Nanobody edits against a Paracoccus DUF6173 family protein

Target sequence: MPAISPDKAICAEAEQAAMLYAAEEVFNHILGRVKAFQAQLPEDHELGLQLADMGAGQALHVRGMSYKNPNIIEFSGMLNGAQQVLIIQHISQLSFLLIAVPPPADQKPYRIGFGADL

Starting nanobody (VHH): QVQLQESGGGSVQAGGSLKLSCAASGRTFNIAIMGWFRQAPGQDREFVATITGAGRTNYADSVKGRFTISRDNAKNTGYLQMNSLKPEDTAVYYCAAAETYSVGTGQPYDYWGQGTQVTVSS

This is the structural model for those sequences.
């Protein structure tokens, strides 16, 4: 009673792999958008991230990003430039702005590196 | 939980090649990144190479062009092909793995193997 043809077995394996590495795929897309956004930031500004449920004028000053397959994305940094926080979201819940924010007082603007960190 | 076991170390003359293996067991679908590190006597542990689940690689400058990291997800095994070996490559090589891949804040590793000795003689 084989219910799966060779073509369906190949599709099932591809679908399972896509599910297992979905966070990595989403993360790589977000990194590309972050890179492009950072390249156009004013010299005296850094990357901020604003979730839909944050109040007006609140932003995470992004210091790091991470993922855990299959479904978790994390953003770390300082809320409003001061409070250390970690945002943890399932990839189906992502809804946020990338924004330009001035750096915290007495600090240089931060840029997230993409090529030298490992 | 994940357990890592290295193999493939040994002695070789300068210019030779070795291939290290890192067999992972346990909940291996959680591994976002596998890596190789090395430590020579009297020195700090040094980054060598990493590979993600999707196959993205990164290498220390000292090994680029000579070492190749790869990963067989079906066998839960990582590999480090080491070519054109030099005496300065002599070290204990450690496999490492993490469930979380990070950018901007450093990369911690959750799991480590026991290490395998690589000795390169002139």
């Amino acid at each position: 009673m084989p219910a799966i043809s060779p073509d369906k077995a190949i599709c099932a394996e591809a679908e399972q792999a896509a599910m297992l590495y979905a966070a990595e795929e989403v993360f790589n897309h977000i990194l590309g958008r972050v890179k492009a956004f950072q390249a156009q930031l004013p010299e005296d500004h850094e990357l901020g991230l604003q979730l839909a449920d944050m109040g007006a004028g609140q932003a995470l000053h992004v210091r790091g990003m991470s993922y855990k397959n299959p479904n978790i994305i994390e953003f770390s940094g300082m809320l409003n430039g001061a409070q250390q926080v970690l945002i943890i979201q399932h990839i189906s819940q992502l809804s946020f702005l990338l924004i330009a924010v001035p750096p915290p007082a007495d600090q240089k603007p931060y840029r997230i590196g993409f090529g030298a960190d490992l | 939980q994940v357990q890592l076991q290295e193999s493939g170390g040994g002695s070789v003359q300068a210019g030779g090649s070795l291939k290290l293996s890192c067999a992972a067991s346990g909940r291996t679908f959680n591994i976002a990144i596998m890596g190789w590190f090395r430590q020579a006597p009297g020195q700090d542990r040094e980054f060598v190479a990493t590979i993600t689940g999707a196959g993205r690689t990164n290498y220390a400058d000292s090994v680029k062009g000579r070492f190749t990291i790869s990963r067989d997800n079906a066998k839960n095994t990582g590999y480090l092909q080491m070519n054109s070996l030099k005496p300065e490559d002599t070290a204990v090589y450690y496999c490492a793995a993490a469930e979380t891949y990070s950018v901007g804040t450093g990369q911690p590793y959750d799991y480590w193997g026991q290490g395998t000795q690589v000795t390169v003689s002139s």

The site took in a target helix (Y21 to L31), a strand (R63 to K68) and a loop near the C-terminus (Y110 to L118). The nanobody's CDR2 sat on the helix, while its CDR3 ran along the strand and reached toward the loop. Residues are numbered sequentially along each chain, not by an antibody scheme.

All structures and effects on binding described here came from computation, with no experiment behind them. Each candidate was made from, and compared with, the best design up to that point, called the template.

The first candidate was Q107L in CDR3, where the glutamine had rested against target L118. With Q107L introduced, the predicted affinity for the target fell. The leucine found no lasting contact, and binder E99 stopped packing against target K68. A greasier side chain beside a target leucine might seem a natural match, but the shorter, branched residue apparently could not reach it. The edit was dropped.

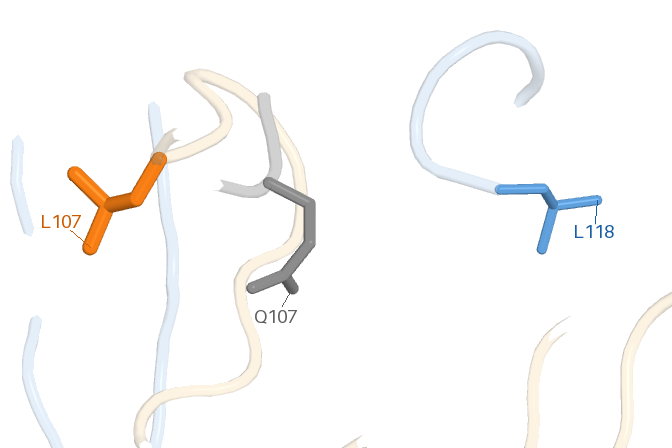
Q107L near target L118, with the old side chain in gray, the new one in orange and target residues in blue. These views use one predicted model apiece and draw its polar contacts as dashes; some don't hold up in repeat predictions, and the text doesn't count them.

I33V+A54S combined edits in CDR1 and CDR2. Binder I33 had no regular partner, while A54 lay against target E24 and hydrogen-bonded to it through the backbone. Versus the template, the pair was predicted to bind about equally well. V33 stayed off the target, S54 added a side-chain hydrogen bond to E24, and binder Q107 left target L118. The new bond may have done little more than replace bonds to water. Neither edit was kept.

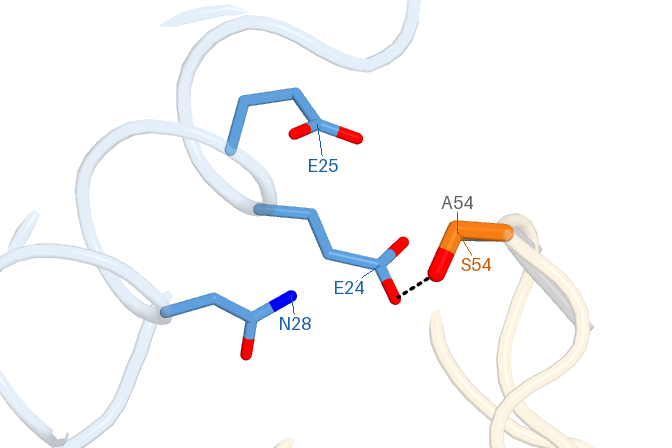
A54S with target E24, E25 and N28.

S102L changed a CDR3 serine that only grazed M65 and S66 on the target strand. Scoring S102L suggested much poorer binding. The complex could not be modelled reliably, so there were no new contacts to read. The serine lay between binder Y101 and V103, both paired with the strand through their backbones, and extra bulk may have disturbed that pairing. The template stood.

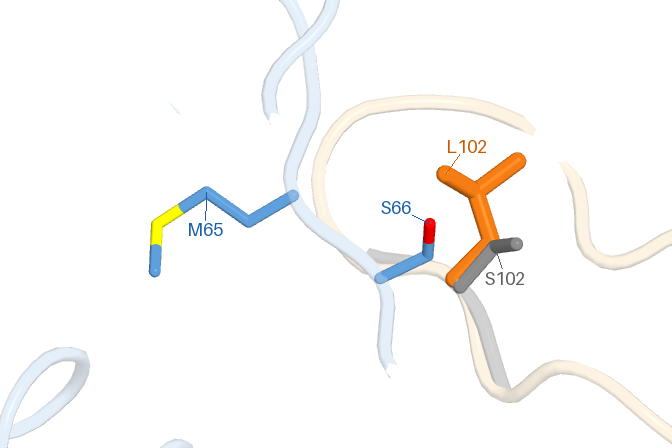
S102L with target M65 and S66.

In N30H+Y101M, the CDR1 asparagine had brushed target N69. The CDR3 tyrosine had packed against target F27 and Y67 and shared a backbone hydrogen bond with Y67. For this variant, predicted affinity stayed about level. H30 made no persistent contact. M101 retained the backbone bond and the packing on Y67 and traded F27 for target L118, which binder F47 no longer touched. This hinted that position 101 did not need a ring, although the two edits could have offset each other. Both were set aside.

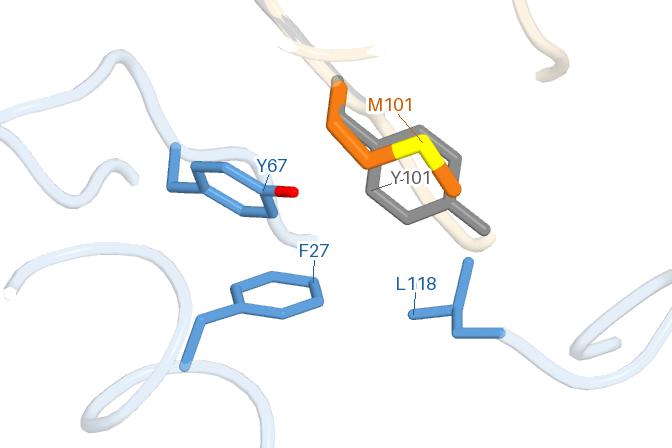
Y101M with target F27, Y67 and L118.

E99D shortened a CDR3 glutamate that packed against target K68 and formed a salt bridge with it. With E99D introduced, the modelled affinity fell. The aspartate had no stable partner, and the nanobody settled into a different pose. Since the charge was unchanged, the likely problem was the missing methylene needed to reach the lysine. E99 was retained.

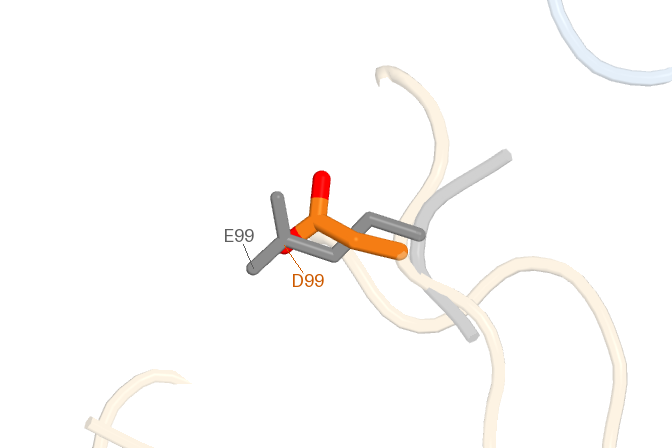
E99D, with the old binder laid onto the new pose and no target residue close enough to be drawn.

A54L replaced the CDR2 alanine that lay against target E24 and bonded to it through the backbone. Versus the template, A54L was predicted to bind better. The leucine kept that bond and spread across target Y21, E24 and E25, and neighboring binder G53 gained its own backbone hydrogen bond to E24. An aromatic ring and the carbon stems of glutamates offer nonpolar surface, which leucine probably covered better than alanine could. This candidate became the template.

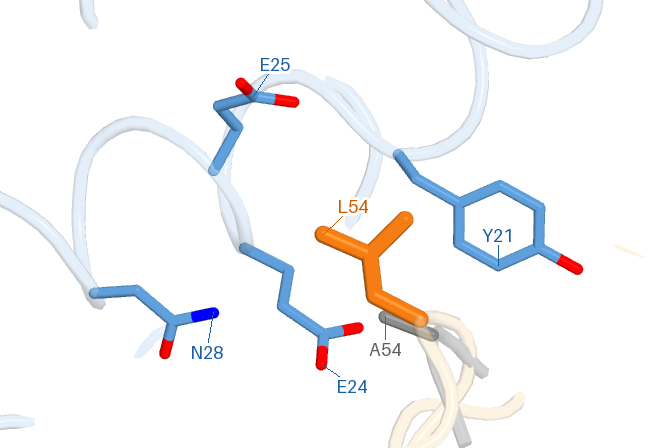
A54L with target Y21, E24, E25 and N28.

S102L was then tried with L54 present, the serine still making only glancing contact with target M65 and S66. Scoring it again suggested poorer binding, though the drop was smaller than before. This time a pose emerged, with L102 against target S66 and binder V103 against target L31. The added contacts did not explain the loss, but both attempts suggested that leucine fitted poorly in this stretch. The edit was discarded.

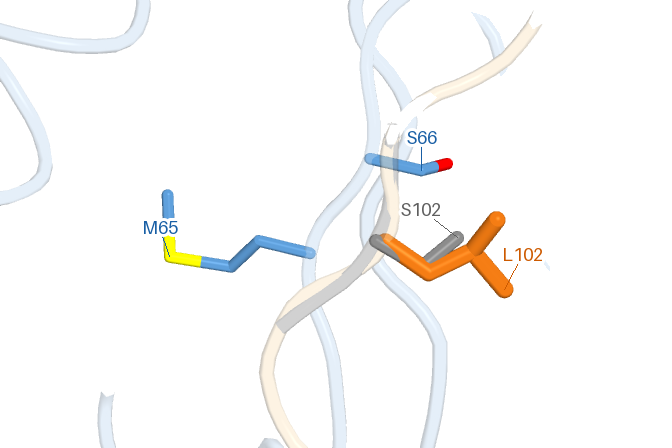
S102L with target M65 and S66.

L54S+Q107L replaced the CDR2 leucine covering target Y21, E24 and E25, along with the CDR3 glutamine, which now just skimmed target L118. For this variant, predicted affinity fell sharply. S54 hydrogen-bonded to E24 but gave up Y21 and E25, and L107 again had no partner. Backbone hydrogen bonds from binder G53 to target E24 and from binder G104 to target Y110 also disappeared. Both edits plausibly contributed, since one removed the leucine's packing and the other had already scored poorly alone. Neither went forward.

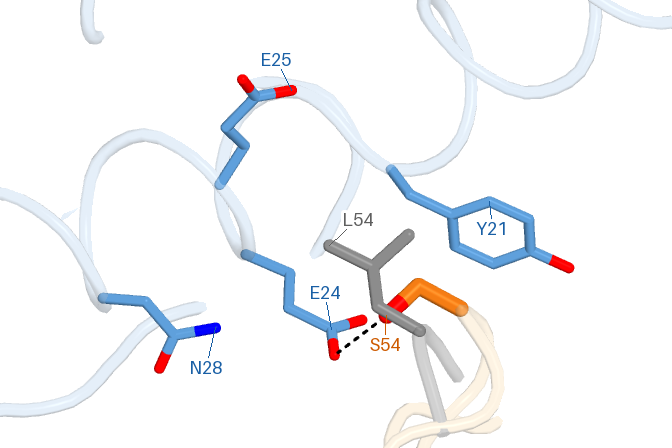
L54S with target Y21, E24, E25 and N28.

G53I added a side chain to the CDR2 glycine whose backbone bonded to target E24. With G53I introduced, the predicted affinity dropped. The isoleucine packed against target Y21, but its backbone bond to E24 was gone and binder L54 lost its own contact with Y21. The new side chain seemed to compete with its neighbor and shift the loop. The glycine stayed.

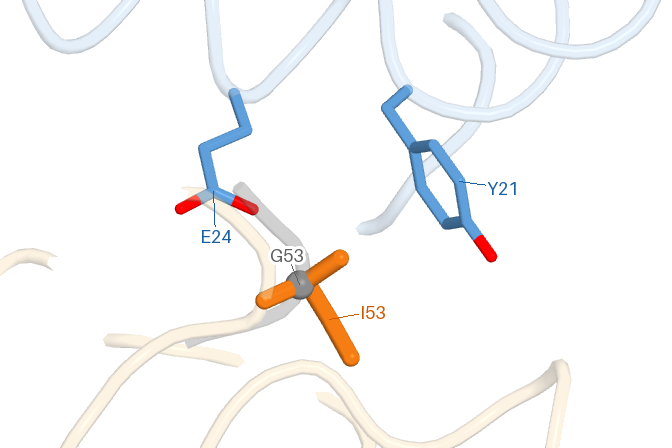
G53I with target Y21 and E24.

Y101N replaced the CDR3 tyrosine, which in this template lay against target F27, Y67 and D117 and was paired with the backbone of Y67. Versus the template, Y101N was expected to bind better. The asparagine gave up F27 and D117, kept the backbone bond and packing with Y67, and added a side-chain hydrogen bond to it. Binder V103 gained target I112, while binder F47 lost target L118. The new bond may have helped, or removing the ring may have let CDR3 settle more comfortably. The template now carried A54L+Y101N.

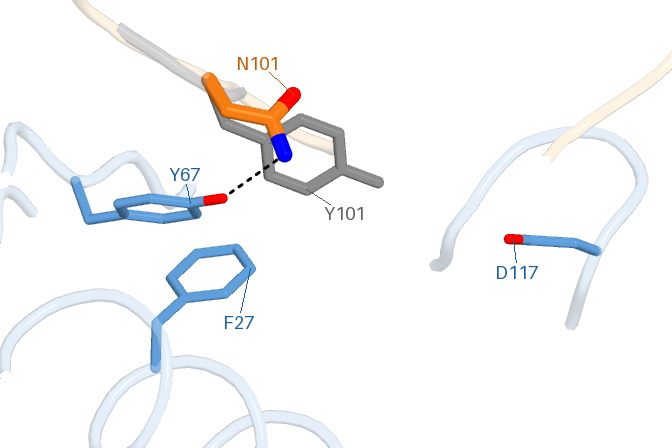
Y101N with target F27, Y67 and D117.

G53D returned to the CDR2 glycine and its backbone bond to target E24. Scoring G53D suggested much poorer binding. The aspartate touched target Y21 and hydrogen-bonded to target N69, but it lost the backbone bond and placed a negative charge close to E24. Binder V103 also came away from target I112. Both replacements at 53 had broken the same bond, and charge repulsion probably explained the larger penalty here. The edit was rejected.

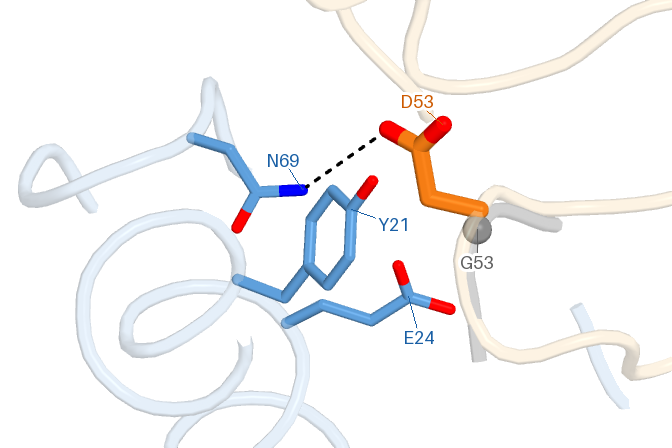
G53D with target Y21, E24 and N69.

A32P altered a CDR1 alanine that sat against target Y67. For the A32P variant, computed affinity fell relative to the template. The proline still touched Y67, and binder N30 picked up contacts with target L20 and Y21, including a hydrogen bond to the L20 backbone. These gains did not account for the result, though proline's rigid backbone may have strained CDR1. The alanine was kept.

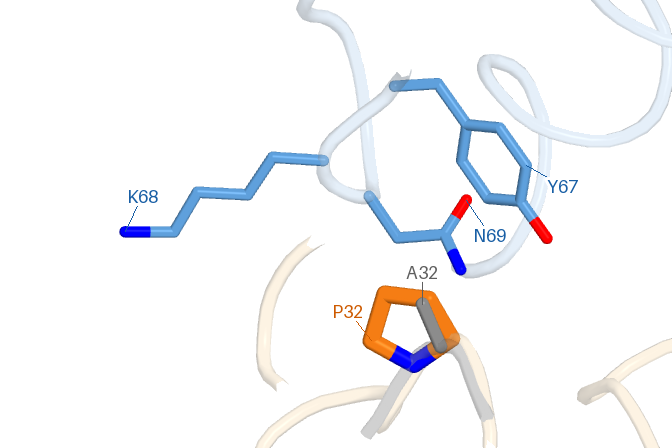
A32P with target Y67, K68 and N69.

N30G removed a CDR1 side chain that lightly touched target K68, N69 and P70. With N30G introduced, the predicted affinity held about steady. The glycine backbone hydrogen-bonded to N69, binder framework residue N73 packed against target Y21, and binder V103 reached target L118. As the earlier histidine had hinted, the side chain at 30 seemed to matter little. The template was unchanged.

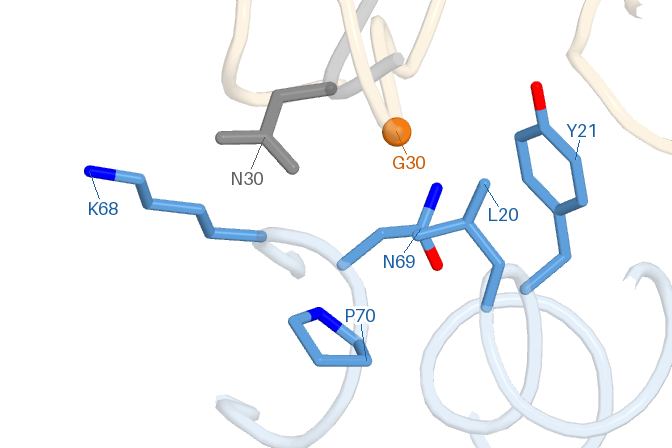
N30G with target L20, Y21, K68, N69 and P70.

T52I+G104D changed a CDR2 threonine that hydrogen-bonded to target E24 and a CDR3 glycine lying just within reach of target R63, G64, Y110, I112 and G113. Versus the template, the pair was predicted to bind far worse. No dependable pose was found. Isoleucine lacks the hydroxyl that served E24, and aspartate may have been too large for the glycine's place despite the nearby arginine, but the two effects could not be separated. Both edits were dropped.

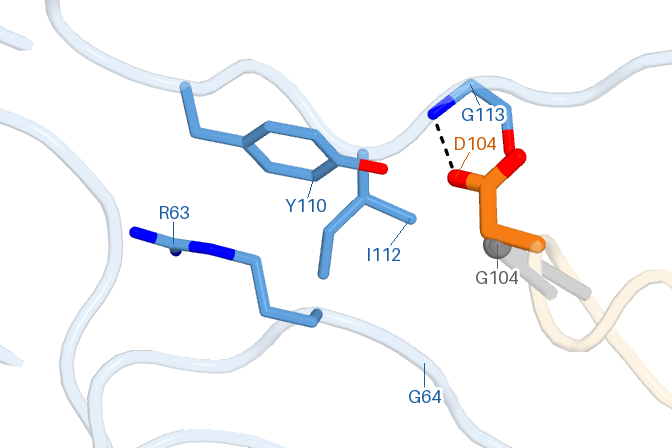
G104D with target R63, G64, Y110, I112 and G113.

T52L+R56N made two edits in CDR2. T52 had its hydrogen bond to target E24, and R56 by now only brushed target N28 and D117. Scoring the pair suggested poorer binding. L52 made only faint contact with target E24 and Y67, N56 stayed loosely near N28, and binder N30 packed against target N69. Loss of the threonine hydroxyl was a plausible cause, shared with the previous candidate, although removing a positive charge from beside an acidic surface could also have mattered. The template stood.

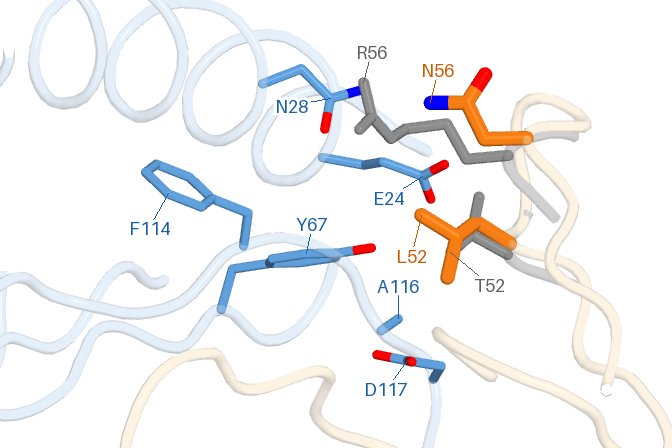
T52L+R56N with target E24, N28, Y67, F114, A116 and D117.

F29S+N101K replaced a CDR1 phenylalanine that lay against target L20 and the CDR3 asparagine, which packed against target Y67 and bonded to it through both backbone and side chain. For this variant, predicted affinity rose. S29 made no lasting contact, and K101 kept the backbone bond and packing with Y67 without the side-chain bond. Binder F47 regained target L118, binder T105 met target R63, and binder V103 lost target I112. The lysine's carbon chain may have suited the Y67 ring, but neither edit was tested alone, and the contacts did not clearly explain the gain. Both were carried forward.

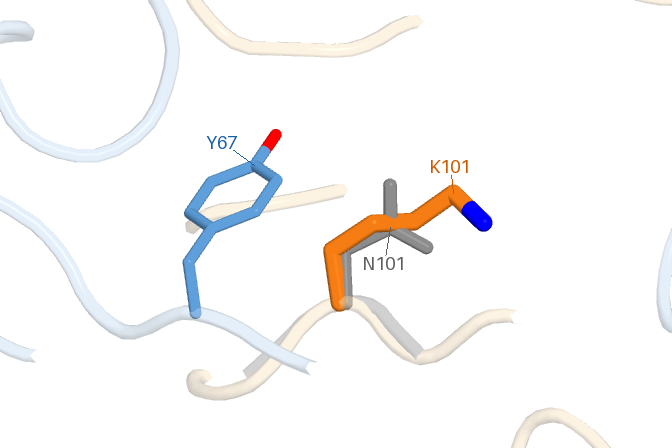
N101K with target Y67.

That candidate was the best overall, differing from the start by F29S+A54L+Y101K. It was predicted to bind far better than the starting nanobody, and its interface was modelled with confidence.

Final nanobody: QVQLQESGGGSVQAGGSLKLSCAASGRTSNIAIMGWFRQAPGQDREFVATITGLGRTNYADSVKGRFTISRDNAKNTGYLQMNSLKPEDTAVYYCAAAETKSVGTGQPYDYWGQGTQVTVSS

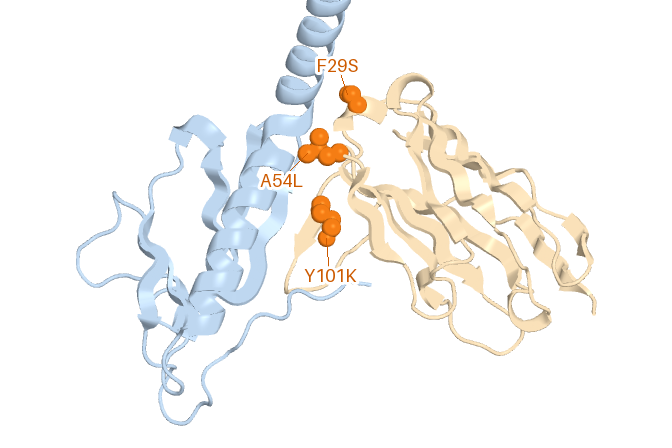
The final complex, with the target in pale blue, the binder in pale orange and the side chains that differ from the start as orange spheres.

On the target helix, the predictions favored a CDR2 that surrounded E24 with hydrogen bonds and covered the nonpolar surface beside it. That meant glycine at binder position 53, leucine at 54 across target Y21, E24 and E25, and probably threonine at 52, although it was only ever changed together with another residue. Binder N73 supplied a further hydrogen bond to target Y21.

Along the target strand, they favored a full-length glutamate at binder position 99 to reach K68, a small serine at 102, and backbone pairing of binder 101 and 103 with target Y67 and M65. Every residue tried at 101 kept that pairing, and the better designs had asparagine or lysine there in place of the aromatic ring. Binder V103, never varied, ended up against target F27, L31 and F114. Alanine was preferred to proline at binder position 32, while position 30 appeared tolerant.

The changes to avoid, by the same predictions, were a bulky or acidic side chain at binder position 53, a shorter acid at 99, leucine at 102 or 107, and the tested pairs that put a hydrophobic residue at 52. Extra contacts alone were a poor guide, since several candidates gained some and were still predicted to bind worse.